Client: A tryptophan stands out in this site, with another right beside it. The target is the alpha-1,2-fucosyltransferase of Panagrolaimus sp. JU765, or possibly one domain of it, and the binder is a 69-residue minibinder.

Target: MCVHIRRGDFLTDIMLETTKEFTVPAIKFAYDYVKLKTKSPQISLVFIGNDPEFVHSLQIPKLFANTYSSEKLSRGEDICFGIHYCDSMIMTASGSTFSWWISYLMKPDSIIFYNSQVEKFSNFSKDYHDFDIFPPEWIKLTLKNNEVKLETKWWHQRNNKLPDLPSIDLQPWS

Starting binder: MTKRKRELKKAFKKLKRRLADYGLAKYMPGIDEDEMVDAADELMKKQGMENPYSAMFLIVMGEIMYRYQ

Folding the sequences together gives this model.
């Protein structure tokens, strides 16, 4: 199980960065989901991305056989590792196209989770359609009352108060 | 040039202007519009995407993140 961490880059003023409040409960949710889905006896956790001090500050549940961090890897090495060695991914900052492209290029049966909250500022992303960007098979997550749960509504609809979008009616990506 | 590629050119210009409005114009030099339009067109076809701006966002921001992250 891989977790992409994105903090303190040039998009931090626009897109939502990785938070502890989402990331810790998202790891627990994803563990339970993957454990049930794959029936794997042991799951390892791998952090990719940036901000190793933030990663070390996380209070991770003692559920994983091993926990690793990619803090010595280059961007190209993080991409290669994510695509070829991760069986699941948690996109903690879903406005990050870096984690999106890794997830898109992962093996077809990989389990992808993402934060349904995309941005800080609605004006930058008002033409950004999460229903077009995120495949319907990717697992949309939301934080409610310090718990991570499945989200059923698209961020574009919630954030822009738009009616249901019948033209996108959950058709699978081809 | 197809209708989709015309809409993608508009989406590229819109994204470029929006980046400039947020003080991020310095990341656009060296990013070729025609290359981004062709890549976004291919992504839209492969993924069945309907929104040119969403496709252009993925392509352009992916290129910027690759160069400057």
């Amino acid at each position: 199980m891989c977790v992409h961490i994105r903090r303190g880059d040039f998009l931090t003023d626009i897109m939502l960065e990785t938070t502890k409040e989402f990331t810790v409960p998202a790891i627990k949710f994803a563990y339970d989901y993957v454990k049930l889905k794959t029936k794997s006896p042991q799951i390892s956790l791998v952090f990719i991305g940036n901000d190793p001090e933030f990663v070390h500050s996380l209070q991770i549940p003692k559920l994983f056989a091993n926990t690793y961090s990619s803090e010595k890897l280059s961007r190209g090495e993080d991409i290669c590792f994510g695509i070829h060695y991760c069986d699941s991914m948690i996109m903690t900052a879903s406005g990050s196209t870096f984690s999106w492209w890794i997830s898109y290029l992962m093996k077809p049966d990989s389990i992808i989770f993402y934060n349904s909250q995309v941005e800080k500022f609605s004006n930058f992303s008002k033409d950004y359609h999460d229903f077009d960007i995120f495949p319907p098979e990717w697992i949309k997550l939301t934080l409610k009352n310090n718990e991570v749960k499945l989200e059923t509504k698209w961020w574009h609809q919630r954030n822009n108060k738009l009616p249901d979008l019948p033209s996108i009616d959950l058709q699978p990506w081809s | 040039m197809t209708k989709r590629k015309r809409e993608l050119k508009k989406a590229f210009k819109k994204l470029k202007r929006r980046l400039a409005d947020y003080g991020l114009a310095k990341y656009m030099p060296g990013i070729d519009e025609d290359e981004m339009v062709d890549a976004a067109d291919e992504l839209m076809k492969k993924q069945g995407m309907e929104n040119p701006y969403s496709a252009m966002f993925l392509i352009v921001m992916g290129e910027i993140m690759y160069r400057y992250q």

How do they fit together?

Consultant: Every structure and outcome here is computed, and nothing has been measured. Your tryptophans are the target's Trp100 and Trp101. The binder's fourth helix lies across them and runs on toward the target's Phe10 and Arg75, while its first helix meets Phe124 and Asp127. Each mutant is made from the current lead and compared with it.

Client: Take Q69G. The binder's terminal Gln69 rests against the target's Arg75 and hydrogen-bonds to it through its own backbone.

Consultant: That mutant ranks better and becomes the current lead. The Gly69 backbone bonds to the target's Arg6, and the backbone of binder Arg67 takes over at Arg75. Glycine's flexibility may let the chain end settle between those arginines.

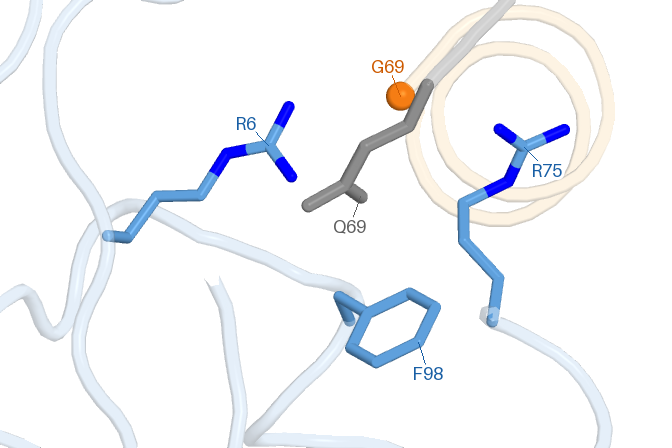
Q69G near the target's Arg6 and Arg75, with the old side chain gray, the new one orange and target residues blue. The close-ups each come from a single predicted structure, whose polar contacts are dashed; a bond that most other predictions lack is treated as absent in the text.

Client: What about R18Y? Arg18, in the first helix, touches the target's Phe124 and forms a salt bridge with Asp127.

Consultant: The modelled interface deteriorates, so Arg18 stays. Tyrosine reaches only the target's Ile14, and binder Leu19 and Tyr22 lose their packing against Phe124. Arginine probably suits this spot because its long stem can lie on the ring while its charged tip meets the aspartate.

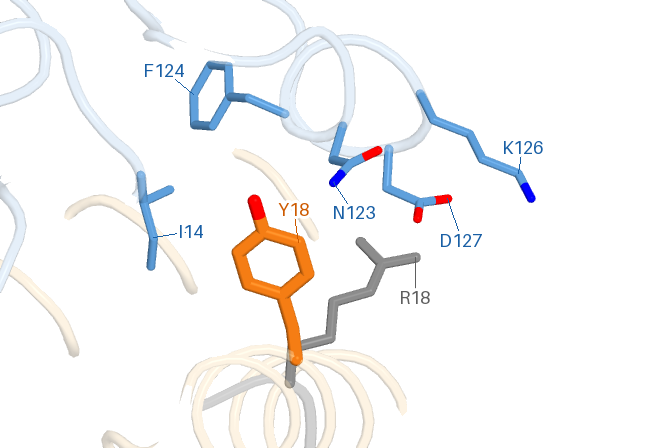
R18Y with the target's Ile14, Phe124 and Asp127.

Client: And R18Q with L58F? Leu58, in the fourth helix, nestles against the target's Trp100 and Ile133, its backbone bonded to Trp101.

Consultant: The pair ranks far worse and is dropped. Gln18 keeps Phe124 but offers Asp127 only a neutral hydrogen bond. Phe58 adds contact with the target's Thr97 and loses the Trp101 bond. Lost charge, extra bulk or both could be responsible.

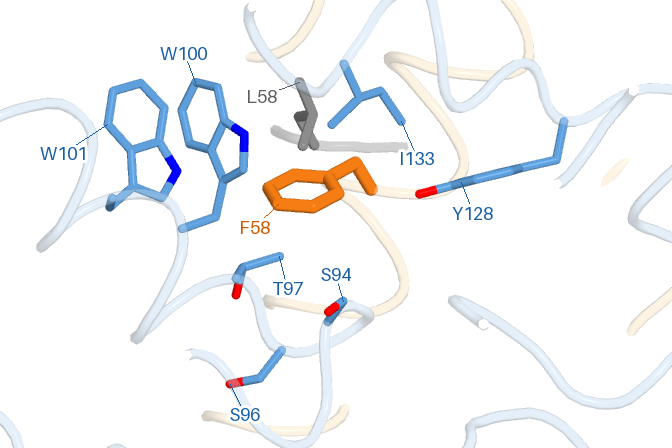
L58F among the target's Thr97, Trp100, Trp101 and Ile133.

Client: In the third helix, Gln47 leans on the target's Tyr104 and hydrogen-bonds to it. How does Q47L do?

Consultant: It ranks worse, and the lead stands. Leucine touches Tyr104 and the target's Trp100, but its side chain cannot hydrogen-bond, and the binder's following loop loses backbone bonds to the target's Asp132. Despite the aromatic surroundings, a polar tip seems useful.

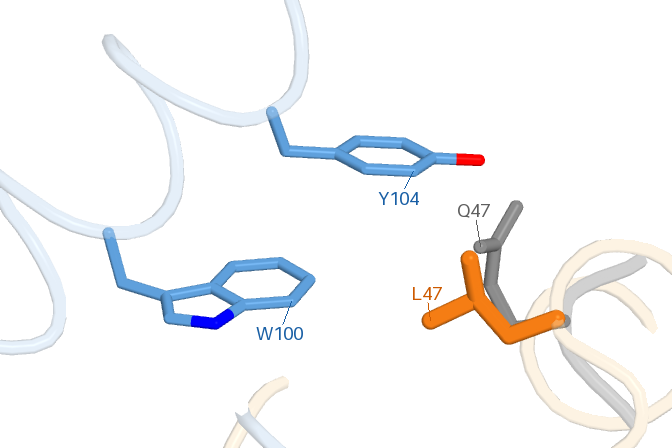
Q47L beside the target's Trp100 and Tyr104.

Client: M61A shortens a fourth-helix methionine that contacts the target's Leu11 and Thr97.

Consultant: The modelled interface deteriorates, so Met61 is retained. Alanine keeps a bond from its backbone to Thr97 but loses the side-chain packing, presumably leaving a gap.

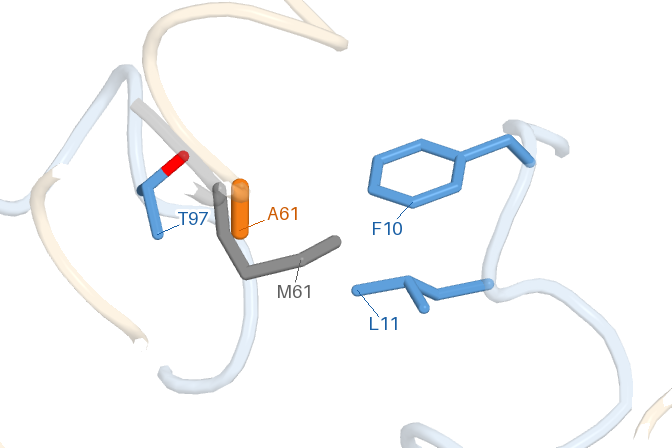
M61A with the target's Phe10, Leu11 and Thr97.

Client: One turn along, Met65 lies against the target's Arg6, Phe10 and Phe98. What happens with M65E?

Consultant: The modelled interface improves, making this the current lead. Glu65 forms a salt bridge with Arg6, hydrogen-bonds to the target's Ser96 and Thr97, including the Thr97 backbone, and touches Leu11. A positive charge, hydroxyls and a backbone amide make good partners for a carboxylate, which likely outweighs leaving the phenylalanines.

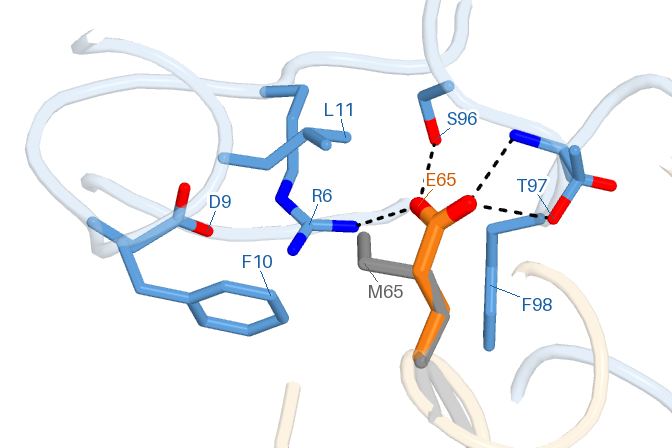
M65E among the target's Arg6, Phe10, Ser96, Thr97 and Phe98.

Client: Consider K14R with F57Y. Lys14, in the first helix, pairs with the target's Asp127, and Phe57, in the fourth, sits against Met15, Thr97 and Phe124.

Consultant: The ranking is essentially unchanged, and neither is adopted. Arg14 preserves the salt bridge. Tyr57 keeps the old neighbours, adds the target's Tyr128 and bonds to the Gly95 backbone. Those additions bring no evident benefit in this pairing.

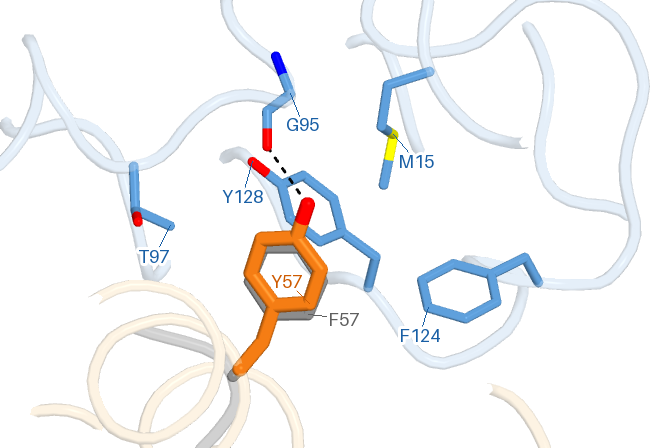
F57Y with the target's Met15, Gly95, Thr97, Phe124 and Tyr128.

Client: What of G48Y? Gly48, in the loop after the third helix, only grazes the target's Trp173.

Consultant: It ranks about level, so glycine remains. Tyrosine merely brushes the target's Asp132, suggesting that this position is too peripheral for a ring to help.

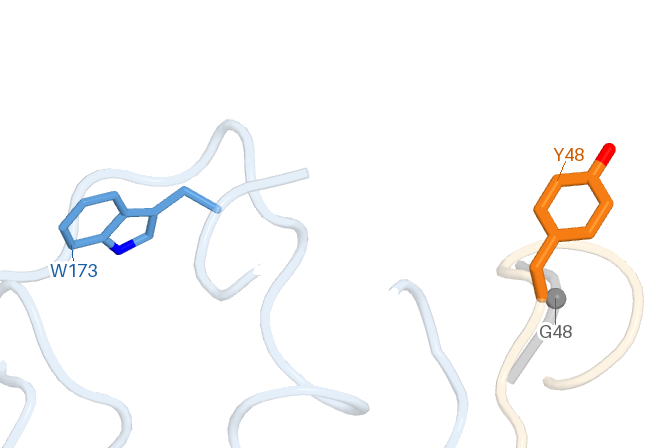
G48Y near the target's Trp173.

Client: Y66D and Y68W come together at the end of the fourth helix. Tyr66 touches the target's Ile79 and bonds to Arg75 through its own backbone, while Tyr68 has little contact with Phe10 or Arg75.

Consultant: This mutant ranks worse and is set aside. Trp68 does reach Phe10, but binder Leu24 loses it. Asp66 gives up Ile79 and hardly meets Arg75, so a nearby opposite charge does not guarantee a salt bridge. The two effects cannot be separated.

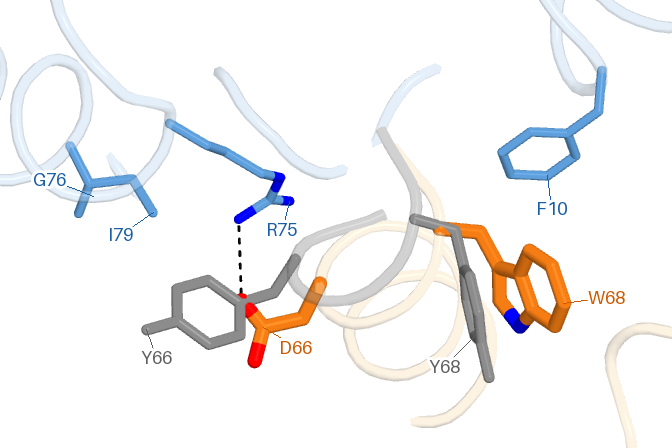
Y66D and Y68W with the target's Phe10, Arg75 and Ile79.

Client: And F57L, replacing the ring that lies against the target's Met15, Thr97 and Phe124?

Consultant: The modelled interface holds steady, and the lead keeps Phe57. Leucine retains Phe124 and finds the target's Tyr128 while leaving Met15 and Thr97. A sizeable hydrophobic side chain appears sufficient, aromatic or otherwise.

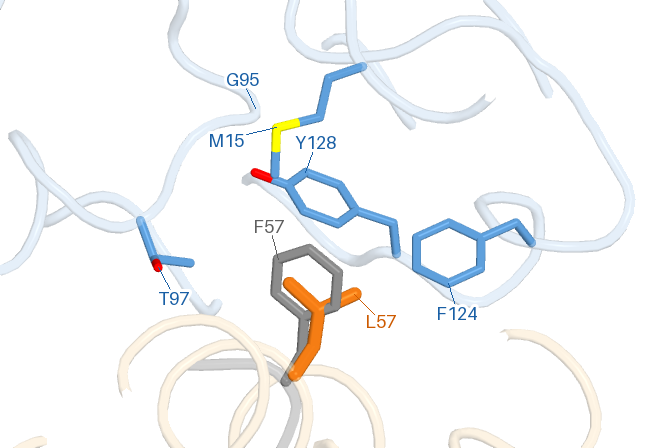
F57L with the target's Met15, Thr97, Phe124 and Tyr128.

Client: K14H changes the lysine that forms a salt bridge with the target's Asp127.

Consultant: It ranks much the same and is not carried forward. Histidine rests against Asp127 and hydrogen-bonds to it. A polar partner may be enough here, perhaps because binder Arg18 already supplies a charge.

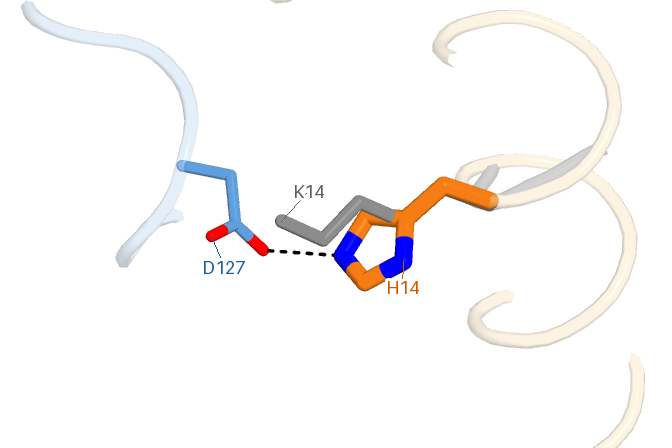
K14H beside the target's Asp127.

Client: How about Q47R with E65L? Gln47 bonds to the target's Tyr104, and Glu65 to Arg6, Ser96 and Thr97.

Consultant: Together they rank worse, leaving the lead as it is. Arg47 lies against the target's Trp100 and Tyr104 and bonds to the backbone of Asp132 and Ile133. Leu65 makes nonpolar contacts, including the target's Phe10, but forfeits the salt bridge and hydrogen bonds. That loss is the likelier cause, though it is not isolated.

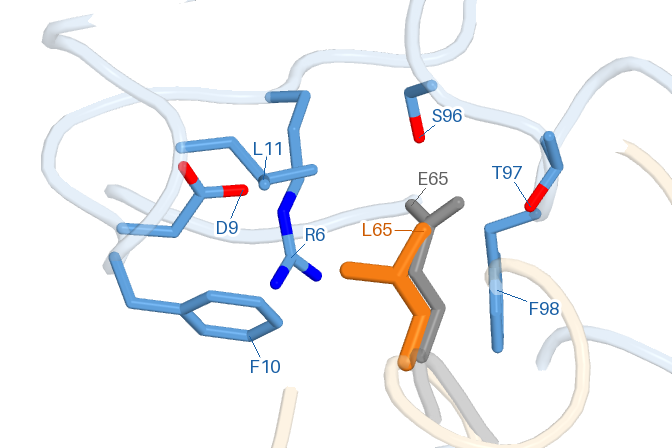
E65L with the target's Arg6, Phe10, Ser96 and Thr97.

Client: Suppose Q47R, again replacing the glutamine at the target's Tyr104, accompanies Y22N. Tyr22, in the first helix, touches the target's Ile14 and Phe124 and bonds to the backbone of Asn123 and Phe124.

Consultant: The mutant ranks better, and both substitutions enter the current lead. Asn22 keeps only Ile14. Arg47 again spans the target's Trp100 and Tyr104 and reaches the Asp132 and Ile133 backbone. Donating hydrogen bonds to those carbonyls is a plausible advantage, but neither substitution can claim the gain alone.

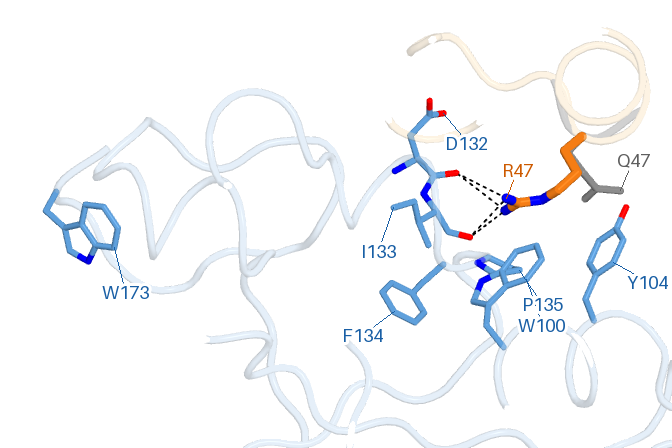
Q47R with the target's Trp100, Tyr104, Asp132 and Ile133.

Client: What about L58F with G69Q? Leu58 meets the target's Trp100, Trp101 and Ile133, and Gly69 now only skims Arg6, Phe10 and Arg75.

Consultant: The modelled interface deteriorates sharply, and both are discarded. Gln69 bonds to Arg75. Phe58 touches Thr97 as well as the old neighbours, yet binder Leu24 loses Phe10 and Leu43 loses the target's Tyr104. The ring may wedge the surfaces apart, although this mutant also reverses a favourable substitution.

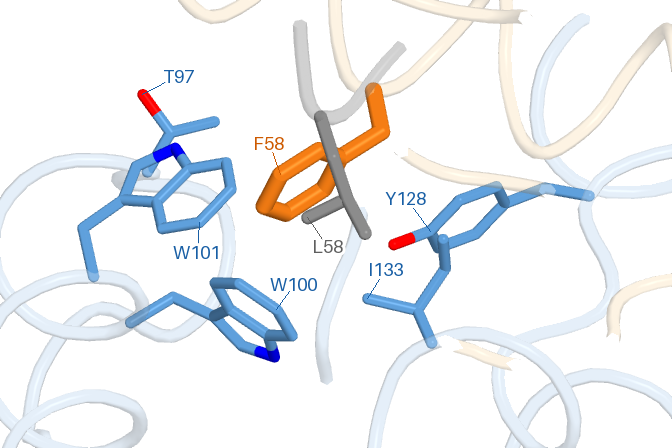
L58F with the target's Thr97, Trp100, Trp101 and Ile133.

Client: Y53K and L58R put positive charges on the fourth helix. Tyr53 rests on the target's Asp127, and Leu58 on Trp100 and Ile133.

Consultant: That combination ranks far worse, so the lead is unchanged. Lys53 touches the target's Tyr128 and makes no salt bridge with Asp127. Arg58 lies among Thr97, Trp100 and Ile133 without the backbone bond to Trp101. Burying an unpaired charge is probably costly, though Y53K may contribute.

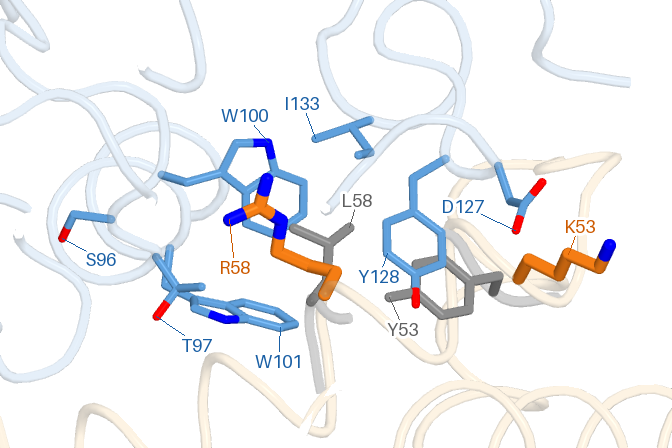
L58R and Y53K with the target's Trp100, Asp127, Tyr128 and Ile133.

Client: And R47L alone? Arg47 contacts the target's Trp100 and Tyr104 and the backbone of Asp132 and Ile133.

Consultant: It ranks worse, and arginine stays. Leucine keeps both aromatic contacts but loses the hydrogen bonds. Having trailed both glutamine and arginine here, it supports the inference that this position needs a polar tip.

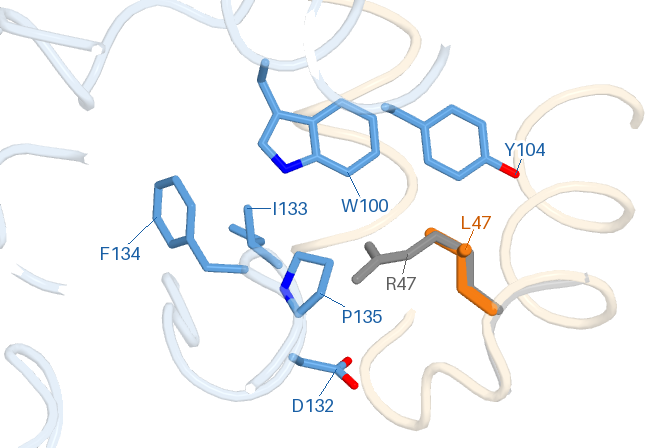
R47L with the target's Trp100, Tyr104, Asp132 and Ile133.

Client: Take S54K with E65Y. Ser54, in the fourth helix, touches the target's Ile133 and bonds to the His129 backbone. Glu65 engages Arg6, Ser96 and Thr97.

Consultant: The modelled interface deteriorates greatly, and neither is kept. Lys54 bonds to the target's Asp132 backbone instead, and Tyr65 trades the glutamate's polar network for Phe10 contact and a bond to the Gly95 backbone. The binder shifts, and its Arg47 loses Trp100 and its bonds to the target's backbone. Either larger side chain might force that movement.

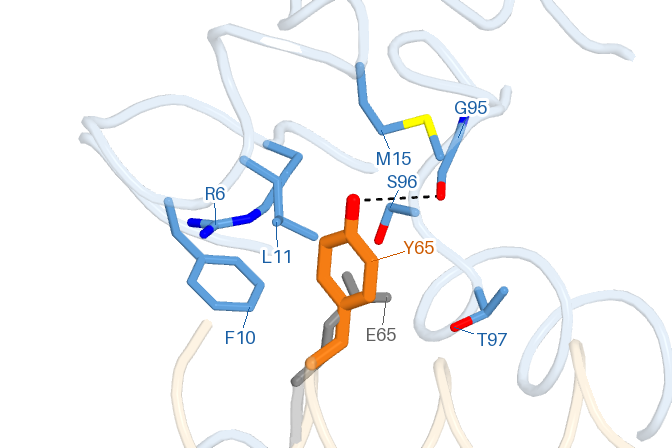
E65Y with the target's Arg6, Phe10, Gly95, Ser96 and Thr97.

Client: Which design comes out best overall?

Consultant: The one carrying Y22N, Q47R, M65E and Q69G. It ranks far better than the start, and its interface is predicted with confidence.

Final binder: MTKRKRELKKAFKKLKRRLADNGLAKYMPGIDEDEMVDAADELMKKRGMENPYSAMFLIVMGEIEYRYG

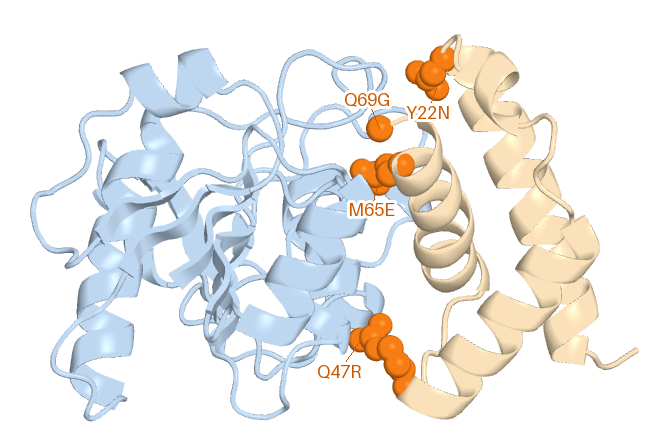
The final complex, with the target pale blue, the binder pale orange and side chains differing from the start as orange spheres.

Client: What does this target want from a binder?

Consultant: The predictions favor a fourth helix that combines hydrophobic packing with well-placed polar groups. They favor Leu58 against the target's Trp100 and Ile133, methionine over alanine at 61, and Glu65 facing the target's Arg6, Ser96 and Thr97, with a flexible glycine ending the chain. On the flanks, they favor Arg18 at the target's Phe124 and Asp127, and a long, polar-tipped residue at 47 beside its Tyr104. Binder positions 14, 48 and 57 tolerate the alternatives tried.

They disfavor tyrosine at 18 and leucine at 47. Bulk or charge at 58, lysine at 54 and replacement of Glu65 also look best avoided, although that evidence comes only from paired substitutions.